Biochemist: This site on DNA topoisomerase IV from Kordia is made of strands and loops, with hydrophobic side chains lying among threonines and charged groups. How does a helical minibinder cover the greasy parts while satisfying their polar neighbours?

The target sequence is: MKNYIFSICILIVFSSCYQAELNCNDFKTGTFEFTYEIDGVTKTGKSVRTDTLSIDYYDNKIDTFTIRWVNECEFIGQKLRPLNYPDSKPIQMKILSTTENSYLLEYNLLEDPSTKKRGTVIKLN

The starting binder is: QPDASESFADALRLVLEIYDENGGGKIPKPAAMIIKEFAEANKDKLTKEQRELYEEVLRRYKQQ

Computed backbone of the complex, before any changes:
Amino acid sequence: MKNYIFSICILIVFSSCYQAELNCNDFKTGTFEFTYEIDGVTKTGKSVRTDTLSIDYYDNKIDTFTIRWVNECEFIGQKLRPLNYPDSKPIQMKILSTTENSYLLEYNLLEDPSTKKRGTVIKLN
Amino acid sequence: QPDASESFADALRLVLEIYDENGGGKIPKPAAMIIKEFAEANKDKLTKEQRELYEEVLRRYKQQ
Repeated sequence: MKNYIFSICILIVFSSCYQAELNCNDFKTGTFEFTYEIDGVTKTGKSVRTDTLSIDYYDNKIDTFTIRWVNECEFIGQKLRPLNYPDSKPIQMKILSTTENSYLLEYNLLEDPSTKKRGTVIKLN
Repeated sequence: QPDASESFADALRLVLEIYDENGGGKIPKPAAMIIKEFAEANKDKLTKEQRELYEEVLRRYKQQ
């Protein structure tokens, strides 16, 4: 009697492990706020993304990136006006999970997966 | 290190080219707001060219 009740509760808990719904199309374009770190200090930036372009305002700079979507949840960014050859390297970006107004981003240099980092992005509108 | 103001002129030109060349597509409100935020934060540092480009972006945004 009590053992069946505990077993049912255990099955319900395991059944409640939903994978996050992945709605990458909700984040293709819009206004975003993102966090980044410099020397252990967390800072915020803002971004506007269109189908092919991102305009980022961060650290009192504006930078423009070209955007190329390679599938529903993965895109490549490349700075339009790079300072030098290392600054020109394409960045691979993967949306790993989404909520109603945010996504978890994994990003790395396209040529070097060992540079992988993660950040949270919030859609403002 | 490039000056943030050097990148601003490039962003302004790109906005004016993309939305003009694509059959007069409208400048998105978020793009105009980010541009305005940067311009106000750096108002004493804008070159003549940057101010003229910025005013043209605002003019188009207000008129569309």

Structural biologist: All the structures and outcomes I describe are computed, and none comes from measurement. At the start, the binder's first helix sets Phe8 against target Ile62, Asp10 against Arg81 and Leu14 against Leu53. Its second helix brings Pro30, Ile34, Glu37 and Phe38 to a surface that includes target Thr31, Lys46 and Tyr57. Each mutation is made on the best design so far, the incumbent, and compared with it.

Biochemist: What does P30E do in the first round?

Structural biologist: It ranks about the same, so the starting design stays. Binder Pro30, in the second helix, rests against target Thr31, and glutamate does likewise. Binder Ile18 also picks up target Leu53, with no evident benefit.

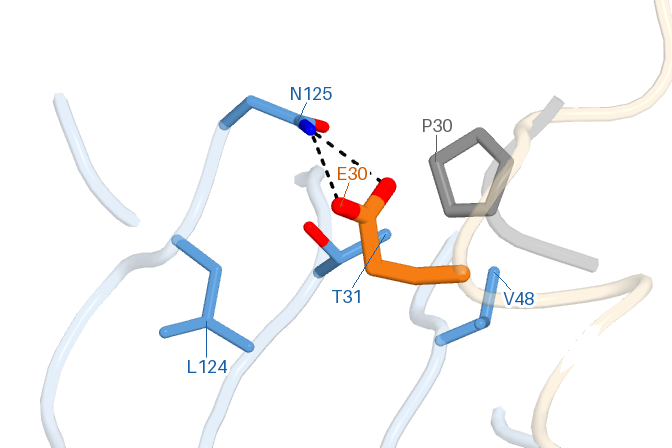
P30E is shown with the old side chain gray, the new one orange, and target Thr31, Val48, Leu124 and Asn125 blue. Throughout, dashed lines are the polar contacts of just the one model drawn; the discussion ignores those that don't recur across predictions.

Biochemist: How about I35F, in the same helix?

Structural biologist: That ranks better and becomes the incumbent. Binder Ile35 has no consistent partner, whereas phenylalanine reaches target Ile55 and Ile62. The ring probably covers hydrophobic surface beyond the reach of isoleucine. Elsewhere, binder Ser7 gains a hydrogen bond to the target's Ile62 backbone, while binder Pro30 and Ile34 let go of Thr31 and Ser47, respectively.

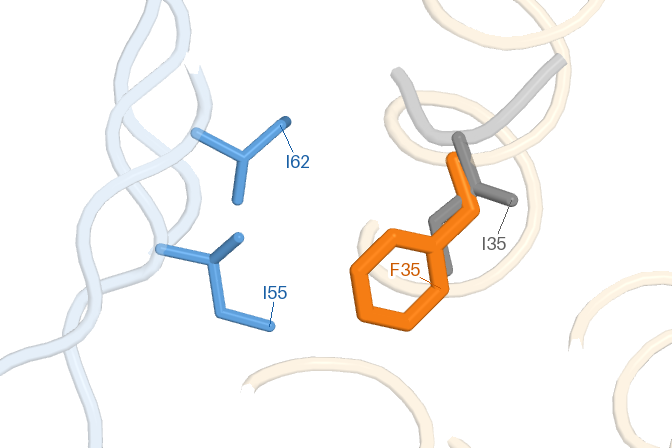
I35F is shown with target Ile55 and Ile62.

Biochemist: And D10S, in the first helix?

Structural biologist: It ranks worse, so Asp10 stays. The aspartate forms a salt bridge with Arg81 in a target loop, which the shorter, neutral serine only grazes. Losing the charge pair is the likely cost, though binder Ser7 also loses its hydrogen bond and Leu14 its contact with target Leu53.

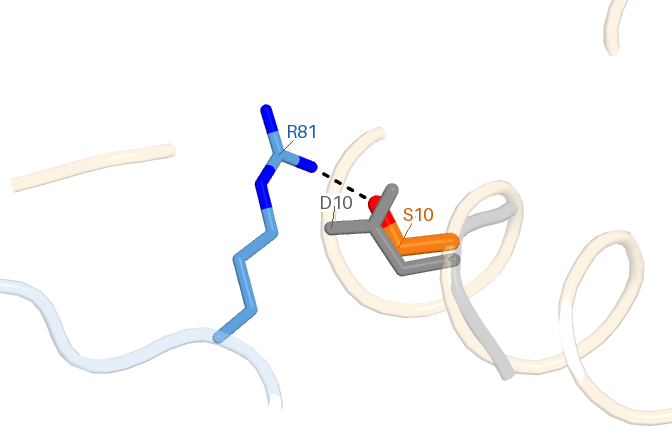
D10S is shown with target Arg81.

Biochemist: Where does I34A land?

Structural biologist: It ranks far worse. Ile34, in the binder's second helix, lies across target Lys46, Val48 and Tyr57. With alanine, the binder has no reliably predicted placement, so I can only infer that a methyl group leaves too much of these strands uncovered.

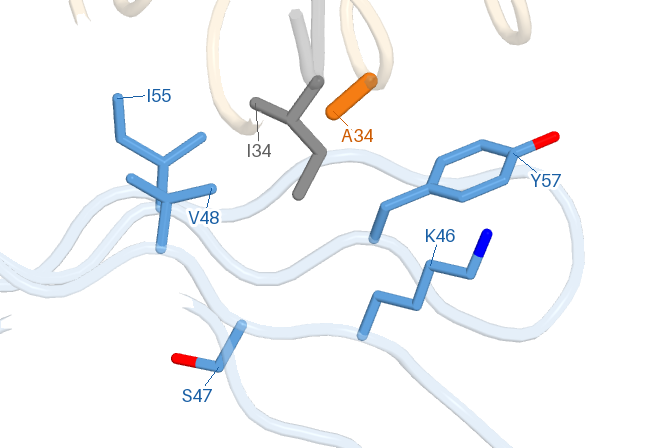
I34A is shown with target Lys46, Ser47, Val48, Ile55 and Tyr57.

Biochemist: What happens with N42L?

Structural biologist: The design ranks far worse. Binder Asn42, further along the second helix, hydrogen bonds to Asn60 in a target loop. Leucine is similar in size but cannot make that bond, and the variant's position on the target is uncertain. A nonpolar group may be unwelcome beside this polar loop.

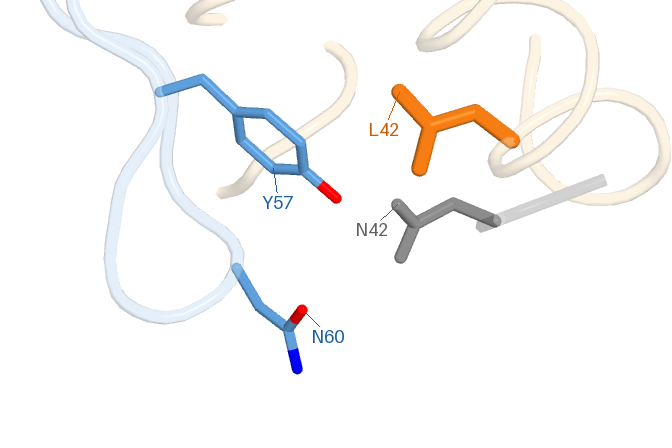
N42L is shown with target Tyr57 and Asn60.

Biochemist: How does F38V fare?

Structural biologist: Far worse than the incumbent. Binder Phe38 nestles against target Tyr57, Lys61 and Ile62, which offer an aromatic ring and aliphatic carbons. Valine presumably cannot span them, and no dependable complex emerges.

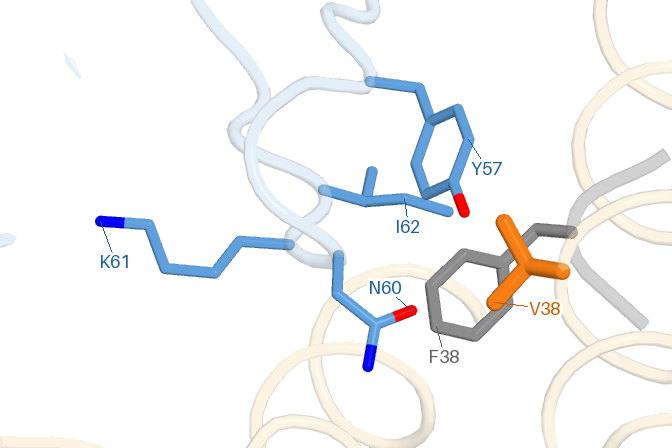
F38V is shown with target Tyr57, Asn60, Lys61 and Ile62.

Biochemist: And F38I, at the same position?

Structural biologist: This also ranks far worse, with no clear docking arrangement. Isoleucine is larger than valine and strongly hydrophobic, so greasiness alone seems insufficient. Both branch close to the backbone and lack the broad, flat face that Phe38 offers the target.

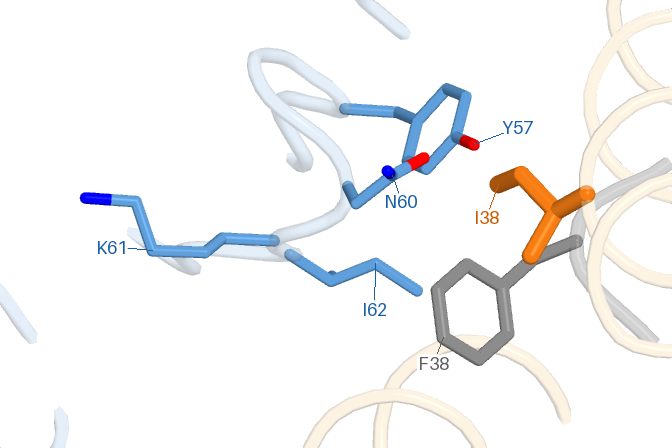
F38I is shown with target Tyr57, Asn60, Lys61 and Ile62.

Biochemist: What comes of A11S?

Structural biologist: It ranks better and joins Phe35 in the incumbent. Ala11, in the binder's first helix, only brushes target Ile62 and Thr64. Serine hydrogen bonds to their backbone and to the Thr64 side chain. Its hydroxyl apparently satisfies polar groups along the strand while adding little bulk. Binder Asn42 loses its bond to target Asn60 here, so that bond alone is unlikely to explain the N42L result.

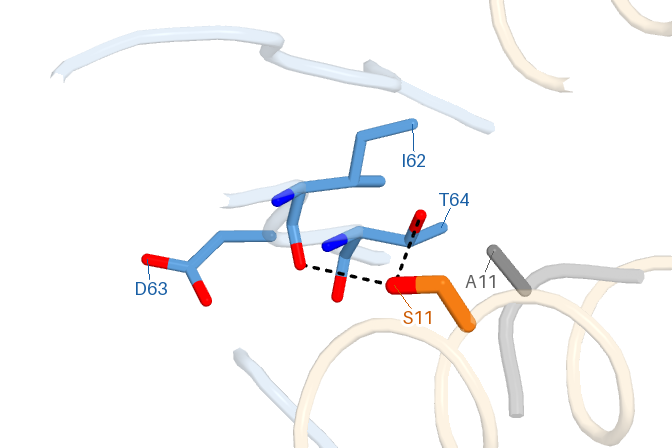
A11S is shown with target Ile62, Asp63 and Thr64.

Biochemist: What does I34F do on that background?

Structural biologist: It ranks far worse. Binder Ile34 now touches target Ser47 and Ile55 as well as Lys46, Val48 and Tyr57, while the phenylalanine variant cannot be placed with confidence. Since alanine also does badly, I infer that this spot needs a particular size and shape.

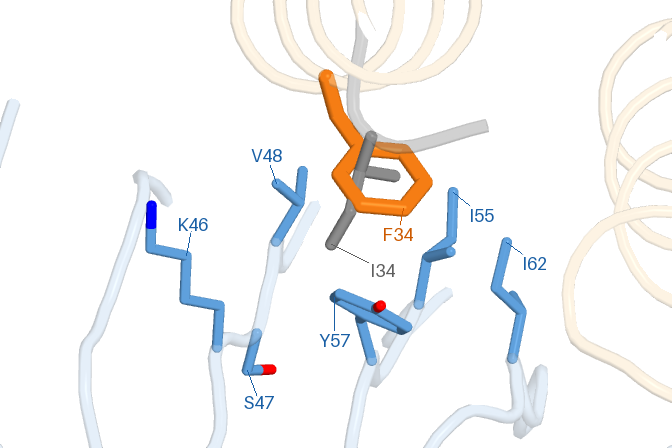
I34F is shown with target Lys46, Ser47, Val48, Ile55, Tyr57 and Ile62.

Biochemist: How does F38V do with Ser11 present?

Structural biologist: Again it ranks far worse. The ring that meets target Tyr57, Lys61 and Ile62 is gone, and the binder's placement becomes doubtful. The hydrogen bonds from Ser11 evidently cannot compensate.

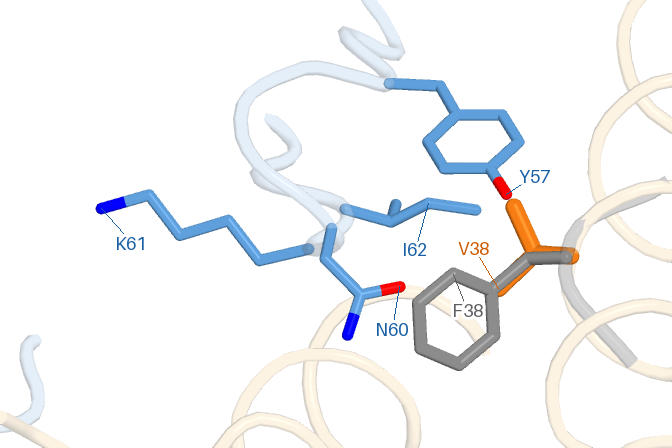
The F38V variant is laid onto the earlier design's pose, with target Tyr57, Asn60, Lys61 and Ile62.

Biochemist: What about S11W?

Structural biologist: That ranks far worse and yields no trustworthy complex. Binder Ser11 sits close enough to hydrogen bond with target Ile62 and Thr64. Tryptophan removes the hydroxyl and probably needs more room than exists between helix and strand.

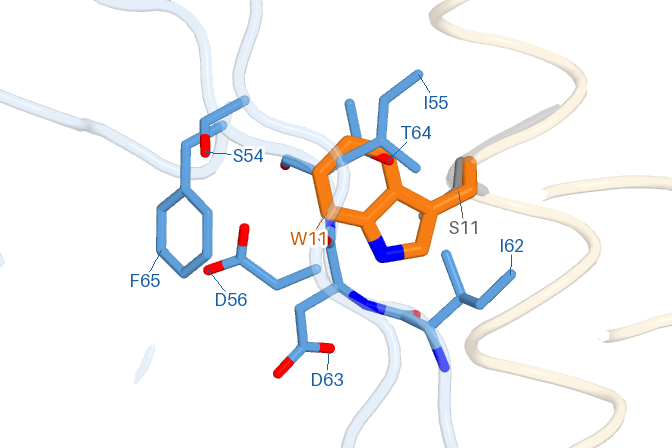
The S11W variant is laid onto the earlier design's pose, with target residues including Ile55, Ile62 and Thr64.

Biochemist: And S11L?

Structural biologist: Leucine ranks far worse too, leaving the arrangement unresolved. Its side chain cannot replace serine's bonds to target Ile62 and Thor64. Neither can alanine's, yet the earlier Ala11 designs do dock in the predictions, which points to bulk as the larger problem.

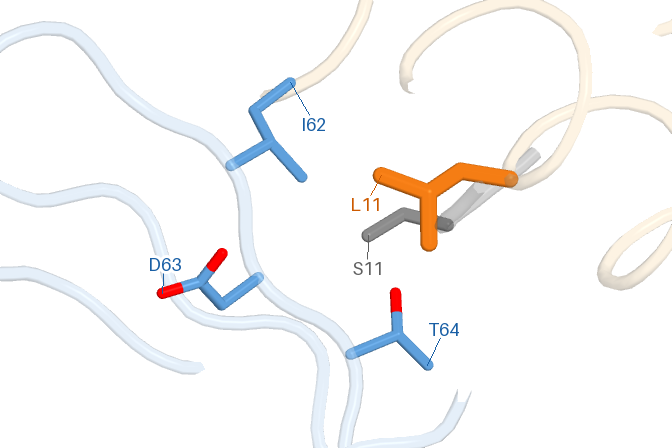
S11L is shown with target Ile62, Asp63 and Thr64.

Biochemist: How does S7V compare, a helical turn earlier?

Structural biologist: It ranks far worse. Binder Ser7 hydrogen bonds to the backbone of target Ile62, and with valine there is no convincing fit to inspect. The branched, nonpolar group may crowd the strand while depriving it of a polar partner.

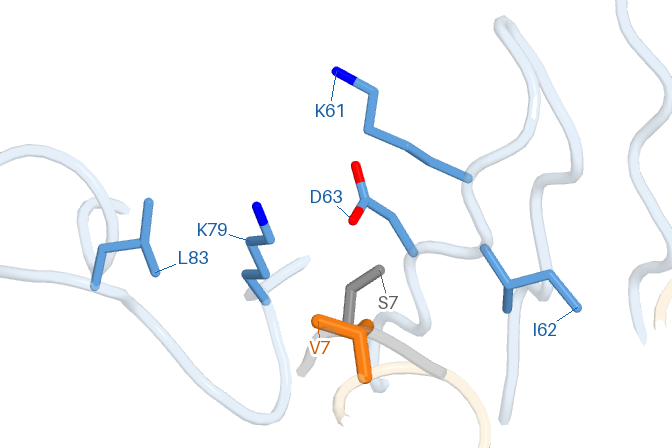
S7V is shown with target Lys61, Ile62, Asp63, Lys79 and Leu83.

Biochemist: What is the result for A31R?

Structural biologist: A far worse ranking. Ala31, in the binder's second helix, lightly touches target Val48 and Ile55. Arginine would bring a long, charged chain to that hydrophobic patch, so crowding or buried charge is plausible, though the variant's geometry is too uncertain to say which.

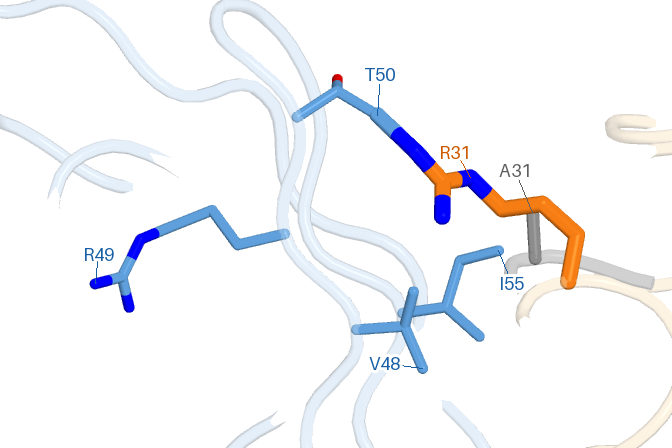
A31R is shown with target Val48, Arg49, Thr50 and Ile55.

Biochemist: And for G25R?

Structural biologist: This ranks better and is carried forward with Ser11 and Phe35. Gly25, in the loop between the binder's helices, makes no lasting contact, but arginine forms a salt bridge with Asp51 in a target loop. Binder Pro28 also settles against target Thr50. Here arginine probably benefits from having both room and an opposite charge within reach.

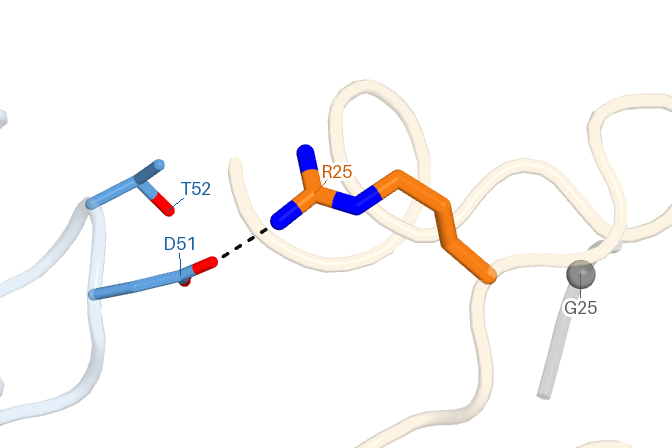
G25R is shown with the old binder laid onto the new pose, beside target Asp51 and Thr52.

Biochemist: How does I34F fare with Arg25 in place?

Structural biologist: Once more it ranks far worse. Isoleucine's fit against target Lys46, Ser47, Val48, Ile55 and Tyr57 gives way to an undetermined placement. The new salt bridge does not appear to make the larger ring acceptable.

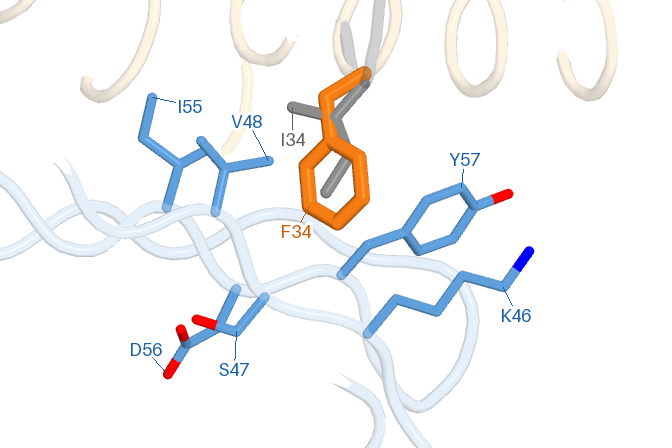
I34F is shown with target Lys46, Ser47, Val48, Ile55, Asp56 and Tyr57.

Biochemist: What does V15W do?

Structural biologist: It ranks far worse. Val15, in the binder's first helix, only skims target Leu53 and Ile55. Tryptophan presses against both and against Thr64, to which it also hydrogen bonds, and binder Ile34 gains target Ile62. Those gains do not explain the result, but losses elsewhere might: binder Leu14 leaves target Leu53, and binder Tyr19 and Pro28 lose their hydrogen bond and packing, respectively, with Thr50. The large ring may wedge that part of the binder away.

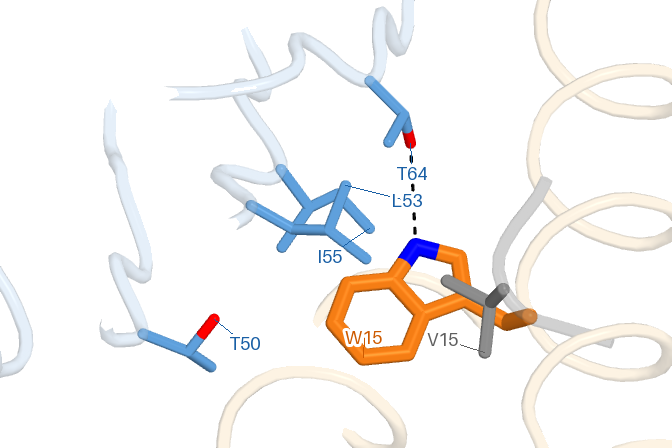
V15W is shown with target Thr50, Leu53, Ile55 and Thr64.

Biochemist: And P30E on this incumbent?

Structural biologist: The ranking is essentially unchanged, so proline stays. Binder Pro30 now lies against target Val48, and glutamate keeps that contact. As in the first round, the added charge finds no salt bridge.

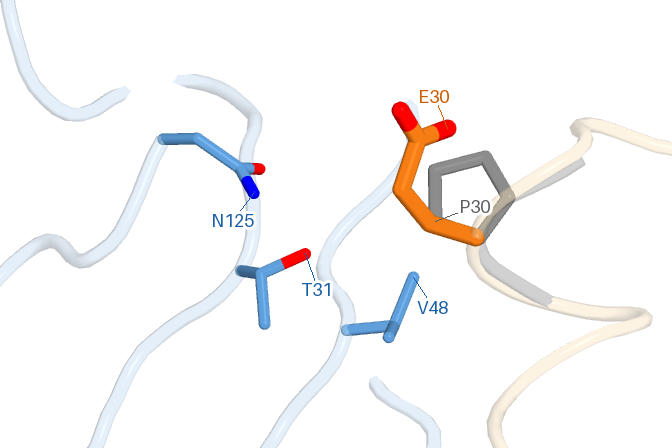
P30E is shown with target Thr31, Val48 and Asn125.

Biochemist: Which design comes out best overall?

Structural biologist: The one carrying A11S+G25R+I35F, which ranks far better than the start and has a confidently predicted interface.

Its sequence is: QPDASESFADSLRLVLEIYDENGGRKIPKPAAMIFKEFAEANKDKLTKEQRELYEEVLRRYKQQ

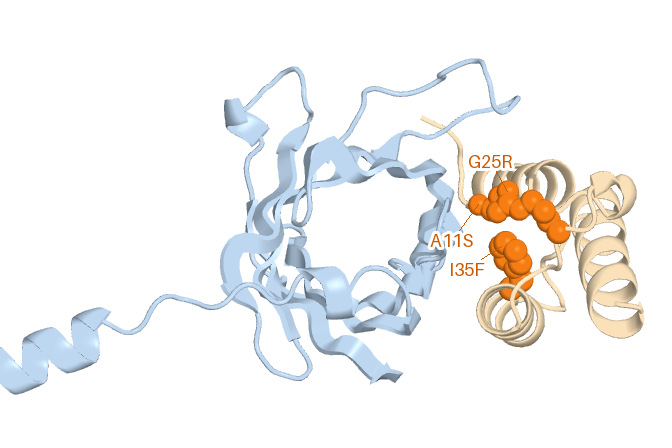
The final complex has the target in pale blue and the binder in pale orange, with binder Ser11, Arg25 and Phe35 side chains as orange spheres.

Biochemist: So what does this target want from a binder?

Structural biologist: The predictions favor a closely fitted hydrophobic centre on the binder's second helix. That means isoleucine at position 34, over target Val48, Ile55 and Tyr57, with phenylalanine at 35 against Ile55 and Ile62, and at 38 against Tyr57, Lys61 and Ile62. Binder Phe8, Leu14 and Ile18 extend the packing, although no round tests them.

Where the first helix meets the target strand, they favor small hydroxyl side chains. In the final model, binder Ser7 hydrogen bonds to target Asp63, and Ser11 to Thr64. At the target's loops they favor complementary partners: binder Asp10 for Arg81, Arg25 for Asp51 and Asn42 for Asn60. Binder Glu37 pairs with target Lys46, and binder Arg13 sits near the similarly charged target Arg81, but neither position is tested.

The predictions disfavor alanine or phenylalanine at binder position 34, branched aliphatic residues at 38, nonpolar replacements at 7 and 42, and loss of the charge at 10. Position 30 accepts proline or glutamate. Bulky replacements at 11, 15 and 31 all rank far worse, so a side chain that only lightly touches this target need not have room to grow.